# Fitting a minibinder to a Pedobacter phosphopantetheinyl transferase

The site on this 4'-phosphopantetheinyl transferase family protein, from an unclassified Pedobacter, poses a mixed chemical problem. Aromatic rings lie among lysines, arginines and acidic side chains, so a binder must cover greasy surface while finding partners for the charges it buries.

Target sequence, possibly one domain of the protein: MIGNDIVDLRKAEKESNWRRPGYLEKLFTPEEQAMIQSAALPDQMVWLLWSMKESAYKIMSRRRNLRSFAPRKLVCRHLNLTEQSAAGQVTYEQDQYYTSSIVNPGYVYTIACEHKDDLAKVHSIISPPHSNYAYSLSGSVSHHGRYLALADLSL

Starting binder, 85 residues: DIEKLLKRFIEAIEDPKASAESIQEAYEKVFDNNDDLLPKFKKVFKKFMKKFEKNNNDHAFDELMAHFRRLGIFLDDDDEIVIFI

Folding the sequences together gives this model.
């Protein structure tokens, strides 16, 4: 099972004031807050960590038939960020999810898988927001602002 | 009427062809003019979530919930509505 999340960084800036007092403390662990504080681009880091939590949550909520969202319990770990990509993990209780991300000035796009080896098998299409699409039972859909993202496992 | 506004917002979000502008416009109709509606919105939103029992294949509802979460609106694990706008 896979999850995805795309964040339009321009749209997110207009929609969210994550610098408001109390925001980071409510949504992020102390370790994640430290990553945001020390990042060269804090806005990008906020939404990267968010997209990791959200993509993992899509798997977890489906598996557990769960509607509640506990972002501080969806713990981002082992994040390795390069100029244009990131790899990491999300832990929720005894469950672990593996993430891969595309990072650029326009958006952050994250996929999550239950198995690390499946990350290389995921095919994603990022397209304009009004594109027609179909999804499979194993696929995931995310859209935000200027972007529609479709992810599916290929053989 | 909050129920009407929420229904219109959901319809805007459920359209897979929805634009960033149409989603933002629908959001603004619910929230930007009506800070005093937040307590009522919490109740209506909770009832709405219970009303929309889902299988895993309802992408429209899942995307609506993802949009709310990005706006800082979600149901935490104590069954309380969190709002950070």
């Amino acid at each position: 099972m896979i999850g995805n999340d795309i964040v339009d960084l321009r749209k997110a800036e207009k929609e969210s004031n994550w610098r408001r007092p109390g925001y980071l403390e409510k949504l992020f662990t102390p370790e994640e807050q430290a990553m945001i504080q020390s990042a060269a681009l804090p806005d990008q880091m906020v939404w990267l960590l968010w997209s990791m939590k959200e993509s993992a949550y899509k798997i977890m909520s489906r598996r557990r038939n769960l509607r509640s969202f506990a972002p501080r319990k969806l713990v981002c770990r082992h994040l390795n960020l390069t100029e244009q990509s990131a790899a990491g993990q999300v832990t929720y209780e005894q469950d672990q999810y593996y993430t891969s991300s595309i990072v650029n000035p326009g958006y952050v796009y994250t996929i999550a898988c239950e198995h690390k080896d499946d990350l290389a098998k995921v095919h994603s299409i990022i397209s304009p927001p009004h594109s027609n699409y179909a999804y499979s039972l194993s696929g995931s859909v995310s859209h935000h602002g200027r972007y529609l993202a479709l992810a599916d496992l290929s053989l | 009427d909050i129920e009407k506004l929420l229904k219109r917002f959901i319809e805007a979000i459920e359209d897979p062809k929805a634009s960033a502008e149409s989603i933002q416009e629908a959001y603004e109709k619910v929230f930007d003019n009506n800070d005093d509606l937040l307590p009522k919105f919490k109740k209506v939103f909770k009832k709405f979530m219970k009303k929309f029992e889902k299988n895993n294949n309802d992408h429209a509802f899942d995307e609506l919930m993802a949009h709310f979460r990005r706006l800082g609106i979600f149901l935490d694990d104590d069954d309380e509505i969190v709002i950070f706008i």

All structures here are modeled, and every effect on binding is a prediction drawn from them, not a measurement. Each step makes one or two swaps in the current lead, initially the starting binder.

## Step 1: Arg69→Tyr and Leu71→Glu

This variant is predicted to perform far worse than the current lead. Binder Arg69 lies against target Trp50, Tyr57 and Phe69 and pairs with Glu54, while binder Leu71 touches target Glu15. The variant cannot be placed reliably, so its contacts are unknown. Losing a salt bridge and putting acid beside acid are both plausible costs.

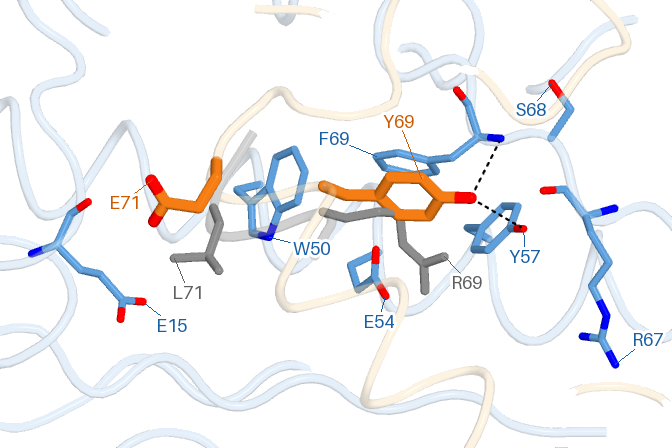
Arg69→Tyr and Leu71→Glu near target Glu15, Trp50, Glu54, Tyr57 and Phe69, with old side chains gray, new ones orange and target residues blue. In every panel, a dashed line is a polar contact in that particular model; the text follows the consensus of the predictions, so the two can differ.

## Step 2: Ser19→Asn

In the model, Ser19→Asn probably leaves recognition intact. Neither side chain at this binder loop position makes lasting contact with the target. The binder moves and its Arg70 leaves target Trp50, without evident cost. Ser19 stays.

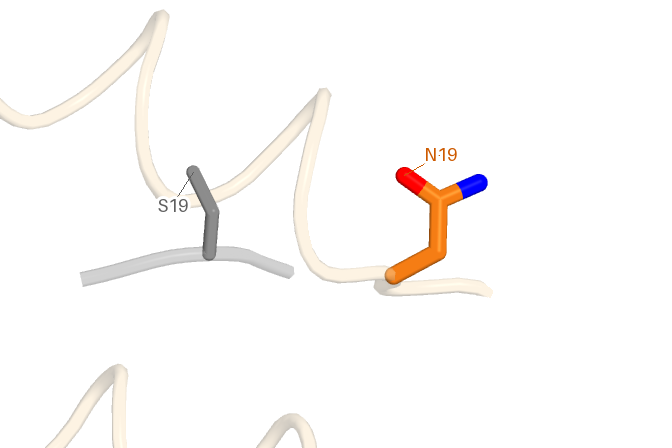
Ser19→Asn, with the old binder overlaid on the new pose and no target residue near enough to draw.

## Step 3: Ile85→Thr

Ile85→Thr reads as neutral for predicted affinity. The binder's last residue hydrogen-bonds to target Arg20 through its backbone in both versions, which presumably makes the side chain incidental. The lead keeps isoleucine.

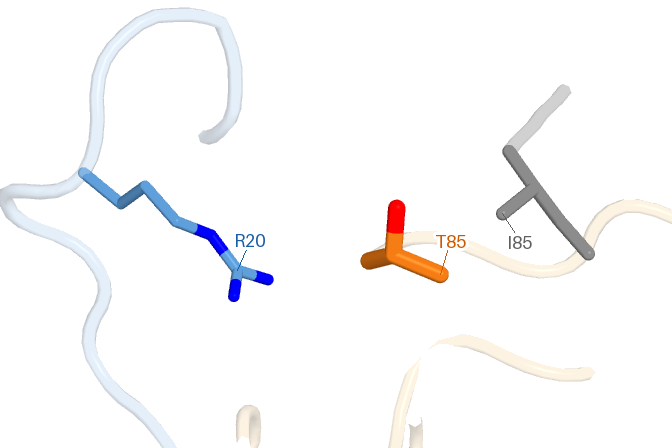
Ile85→Thr beside target Arg20, with the old binder overlaid on the new pose.

## Step 4: Leu71→Arg

The Leu71→Arg variant is expected to bind far more avidly, and becomes the current lead. Like leucine, this fourth-helix arginine rests against target Glu15, but it offers that acid an opposite charge, which probably explains the gain.

The binder also resettles. Its Val82 leaves target Lys26, its Pro16 backbone hydrogen-bonds to target Lys11, and its Ala20 touches target Ser16 and makes a backbone-to-backbone bond with Lys14. These Pro16 and Ala20 contacts form a new foothold.

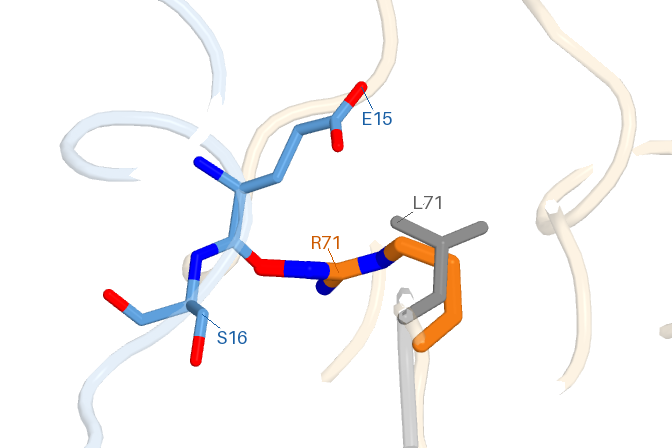
Leu71→Arg beside target Glu15 and Ser16.

## Step 5: Lys17→Leu and Phe84→Ala

Together these swaps push predicted binding downward. Binder Phe84 covers target Arg20, Gly22, Tyr23 and Lys26; alanine reaches only Lys26 and Leu27 and loses the backbone bond to Arg20. Binder Lys17 grazes target Lys11, whereas leucine finds no partner. The binder shifts and the foothold goes. Reduced packing may contribute, but either swap could be responsible.

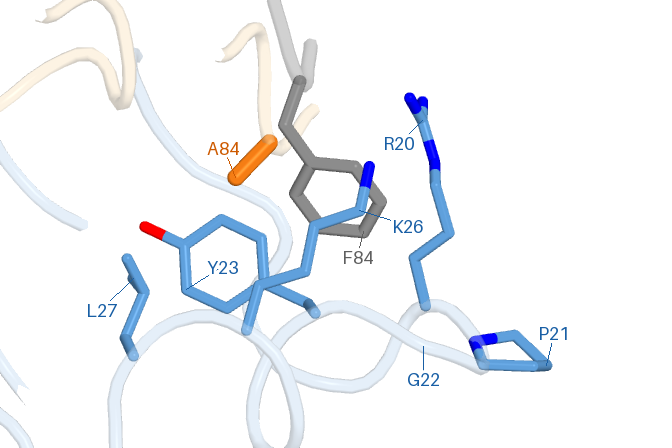
Phe84→Ala near target Arg20, Tyr23, Lys26 and Leu27.

## Step 6: Asn57→Asp and Asp76→Arg

This pair performs far worse than the current lead in the prediction. Binder position 57 loses its faint touch on target Tyr135. Binder Arg76 gains contact, lying against target Phe69 and Ala70 and bonding to the Phe69 backbone, which aspartate only approaches. However, the binder moves off its foothold, a loss that apparently outweighs the local gain.

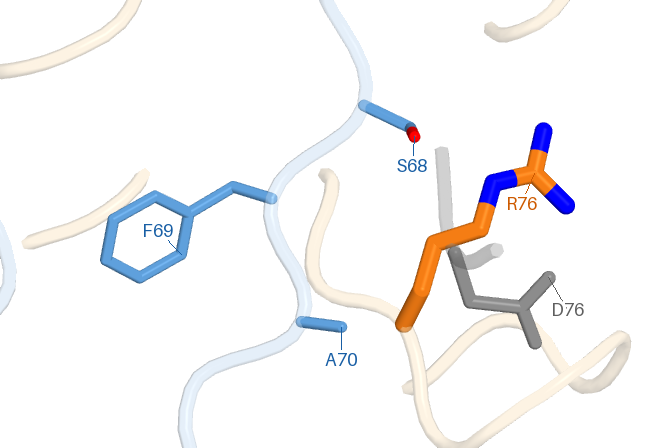
Asp76→Arg beside target Ser68, Phe69 and Ala70.

## Step 7: Ala20→Ser

Ala20→Ser probably impairs recognition severely, according to the model. The binder's serine hydrogen-bonds to target Tyr133 in a changed pose, abandoning Lys14 and Ser16. The Pro16 bond disappears too, and binder Glu63 parts from target Lys58 and Ser142. Why one hydroxyl should rearrange so much is unclear.

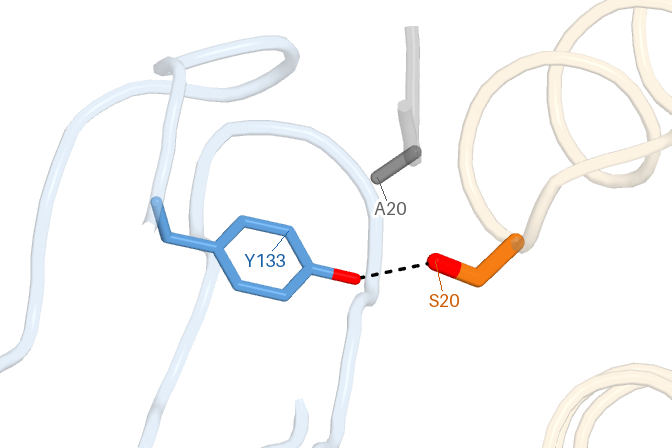
Ala20→Ser near target Tyr133, with the old binder overlaid on the new pose.

## Step 8: Ala20→Tyr and Phe84→Thr

The computed effect of this pair is reduced affinity. Binder Tyr20 ends up against target Val141 as the binder reorients and gives up its foothold. Binder Thr84 retains target Tyr23, Lys26 and the backbone bond to Arg20, but covers less than phenylalanine. The two effects cannot be separated, and neither swap is kept.

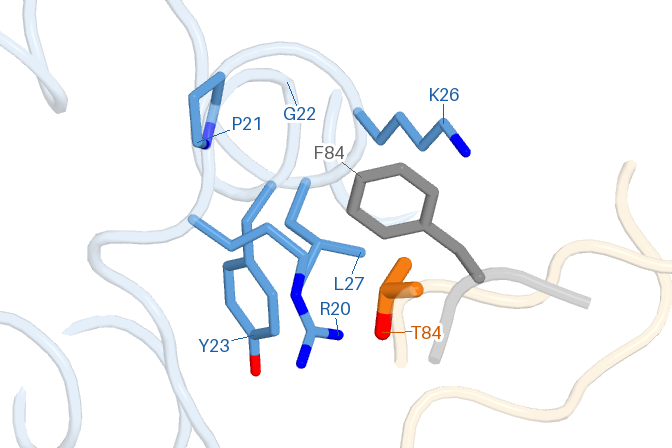
Phe84→Thr near target Arg20, Tyr23 and Lys26.

## Step 9: Phe74→Trp and Phe84→Leu

This variant is predicted to bind more avidly, and both swaps pass into the current lead. Binder Trp74 keeps phenylalanine's contacts with target Leu27, Phe69 and Pro71 and adds a hydrogen bond to the Phe69 backbone, something its indole NH can offer and a phenyl ring cannot. Binder Leu84 releases target Arg20 and Gly22, keeps Tyr23 and Lys26, and reaches Leu27. Both suit this largely nonpolar patch, though the credit cannot be divided.

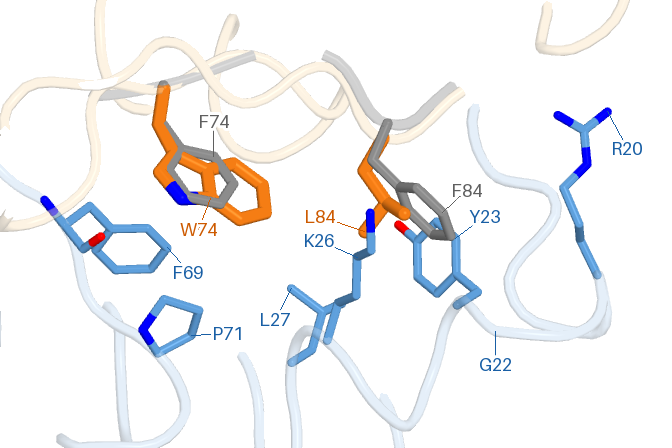
Phe74→Trp and Phe84→Leu among target Tyr23, Lys26, Leu27, Phe69 and Pro71.

## Step 10: Ser19→Thr and His59→Glu

These swaps drive predicted binding sharply downward. Binder His59 sits against target Tyr135 and Val141; glutamate keeps Tyr135 and hydrogen-bonds to Tyr133, but leaves Val141. Binder Thr19 loses serine's light contact with target Lys14 and Glu15, and the foothold vanishes as the pose changes. A carboxylate may suit that aromatic and aliphatic surface poorly, but the loop swap could matter as much.

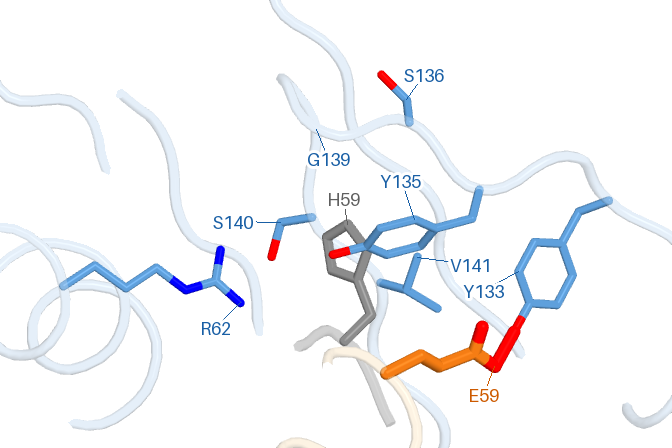
His59→Glu near target Tyr133, Tyr135 and Val141.

## Step 11: Ala18→Lys and Gln24→Tyr

The modeled variant performs worse than the current lead. Binder Gln24 hydrogen-bonds to target Arg20, while tyrosine bonds to Glu15 instead. Binder Lys18 loses alanine's slight contact with that glutamate. Salt bridges form from binder Glu28 to target Lys11 and from binder Arg70 to target Asp5, but seemingly cannot offset the lost foothold and Glu28's approach to target Glu15.

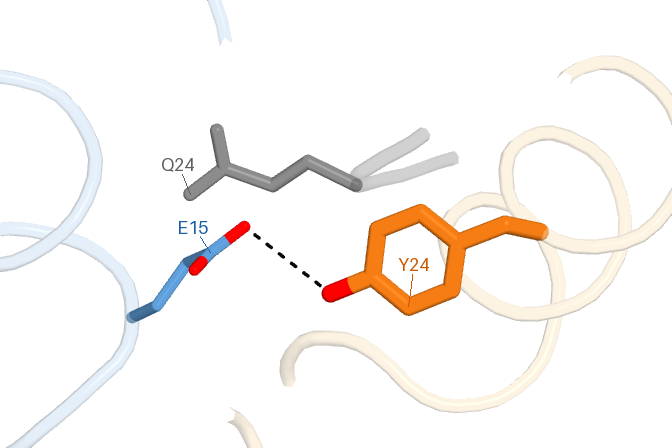
Gln24→Tyr beside target Glu15, with the old binder overlaid on the new pose.

## Step 12: Ala20→Arg and Arg69→Tyr

By the model, this pair probably leaves recognition intact, and the lead is unchanged. The binder's new Arg20 preserves the backbone bond to target Lys14 and adds bonds to the Glu13 and Ser16 backbones, so this position has room for a large side chain. Binder Tyr69 gives up the salt bridge to target Glu54, but still lies against Trp50, Tyr57 and Phe69 and hydrogen-bonds to Tyr57.

A gain may be masking a loss. Still, tyrosine is tolerable in this setting, which casts suspicion on Leu71→Glu in step 1.

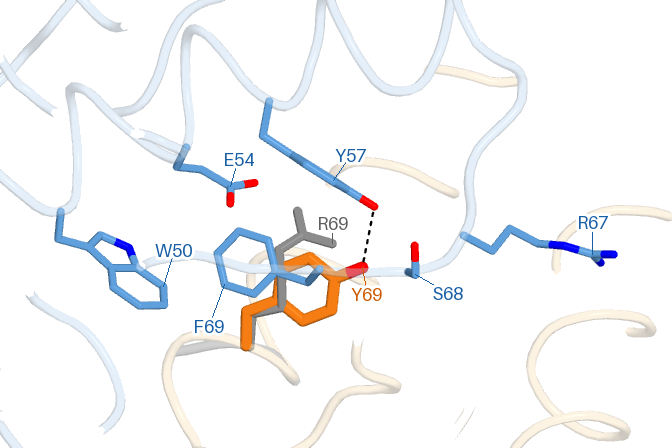
Arg69→Tyr among target Trp50, Glu54, Tyr57 and Phe69.

## Step 13: Asp77→Glu

Asp77→Glu comes out neutral for computed affinity and is not adopted. Either binder acid pairs with target Lys73. The longer one also touches target Ala70 and hydrogen-bonds to Tyr92, but approaches Glu93, while binder Arg70 loses its bond to the target His143 backbone. These changes plausibly cancel.

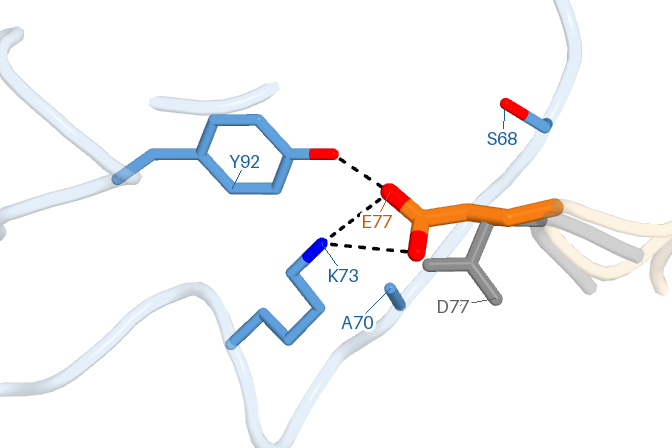
Asp77→Glu near target Ala70, Lys73 and Tyr92.

## Step 14: Phe61→Ser

The Phe61→Ser variant is expected to bind less avidly than the current lead. The binder's ring lies against target Arg67, and serine makes no lasting contact. An aromatic face is a good partner for arginine, so its removal probably explains the drop. Binder Lys50 also ends up near that positive charge, and binder Arg70 loses target Trp50 and the His143 bond.

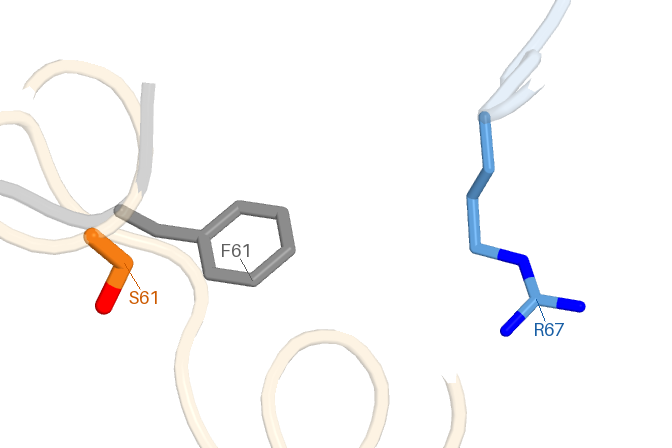
Phe61→Ser beside target Arg67.

## Step 15: Glu53→Arg and Leu75→Tyr

This combination lowers predicted binding. Binder Glu53 forms a salt bridge with target Arg67, which arginine cannot do. Binder Tyr75 keeps the backbone pairing with target Phe69 and now touches Arg67, as does binder Asp79 through a new salt bridge. Yet binder Phe61 leaves Arg67, and binder Asp62 separates from target Arg62. The replacement partners appear to be a poor trade.

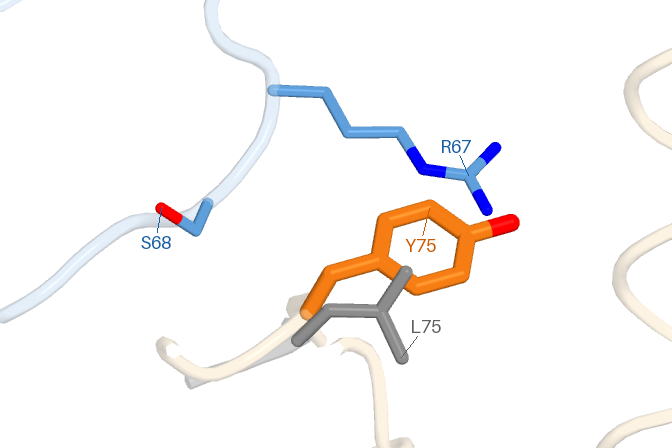
Leu75→Tyr beside target Arg67 and Ser68.

## Step 16: Ser19→Ala

Against the target, Ser19→Ala is predicted to perform far worse than the current lead. Binder Ser19 only brushes target Lys14 and Glu15, yet with alanine the binder shifts and the foothold is lost. Direct contacts do not explain so large an effect. Serine may shape the loop leading into the second helix, a role that could have mattered less when asparagine was tolerated in step 2, before the foothold existed.

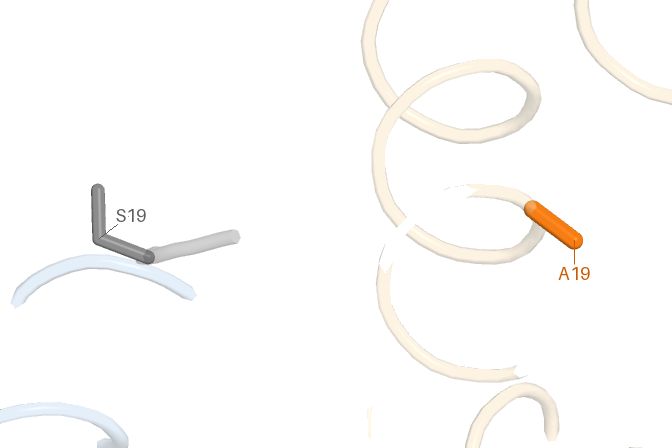
Ser19→Ala, with the old binder overlaid on the new pose and no target residue near enough to draw.

## Step 17: Phe61→Leu and Leu84→Pro

The model suggests that this pair greatly impairs recognition. Binder Leu61 still meets target Arg67, but binder Pro84 abandons target Tyr23, Lys26 and Leu27 and merely grazes Arg20. The binder reorients, taking its Ala20 from the foothold over to target His143. Proline lacks a backbone NH and fits strands poorly, making it the likelier cause, though it is not tested alone.

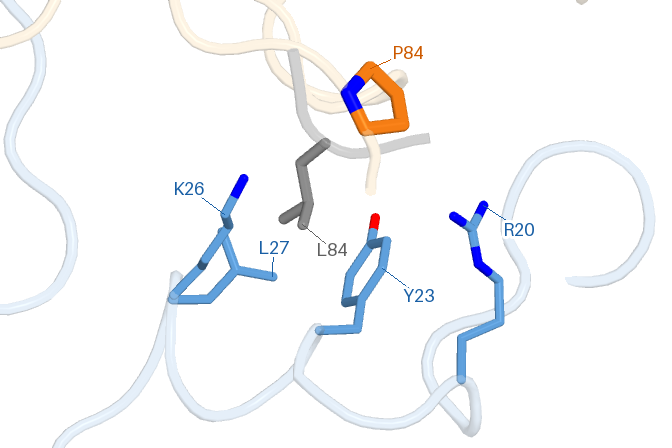
Leu84→Pro near target Arg20, Tyr23, Lys26 and Leu27.

## What this target wants

The best design is the lead from step 9, carrying Leu71→Arg, Phe74→Trp and Phe84→Leu. It is predicted to bind far better than the starting binder, and its interface is modeled with confidence.

Final binder: DIEKLLKRFIEAIEDPKASAESIQEAYEKVFDNNDDLLPKFKKVFKKFMKKFEKNNNDHAFDELMAHFRRRGIWLDDDDEIVILI

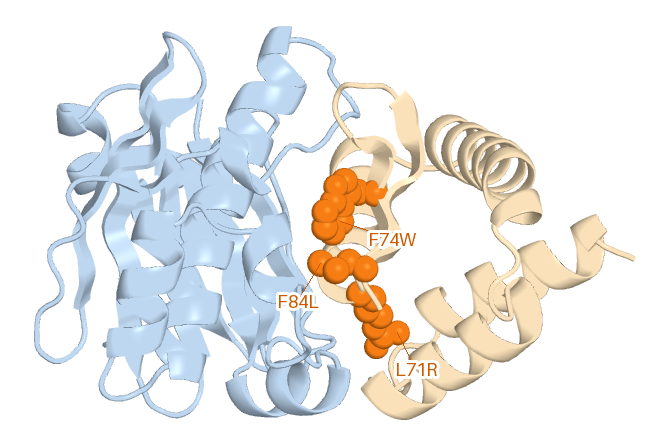
The final complex, with the target pale blue, the binder pale orange and side chains that differ from the start as orange spheres.

The predictions favor a fourth helix that matches the target's charges. Arginine at binder position 71 gives the clearest gain, and forms a salt bridge with target Glu15 in the final model despite nearby Lys11. Binder Asp62, Glu63 and Arg69 pair with target Arg62, Lys58 and Glu54, respectively, while binder His59 and Arg70 meet target Tyr135 and Trp50. Target Arg67 appears best served by an acid at binder position 53 and a ring at 61.

On the binder's strands, the models favor tryptophan at 74 together with leucine at 84, covering the patch around target Leu27. Binder position 75 contributes backbone pairing with target Phe69, and either acid at 77 serves target Lys73.

The predictions also favor preserving the foothold on target Lys11, Lys14 and Ser16, with serine at binder position 19 and alanine, or possibly arginine, at 20. They argue against Ala19, Ser20 and Ser61 in the binder and, less directly because these come paired with other swaps, against an acid at 71 and a small residue or proline at 84. New contacts seldom seem to repay the loss of that foothold.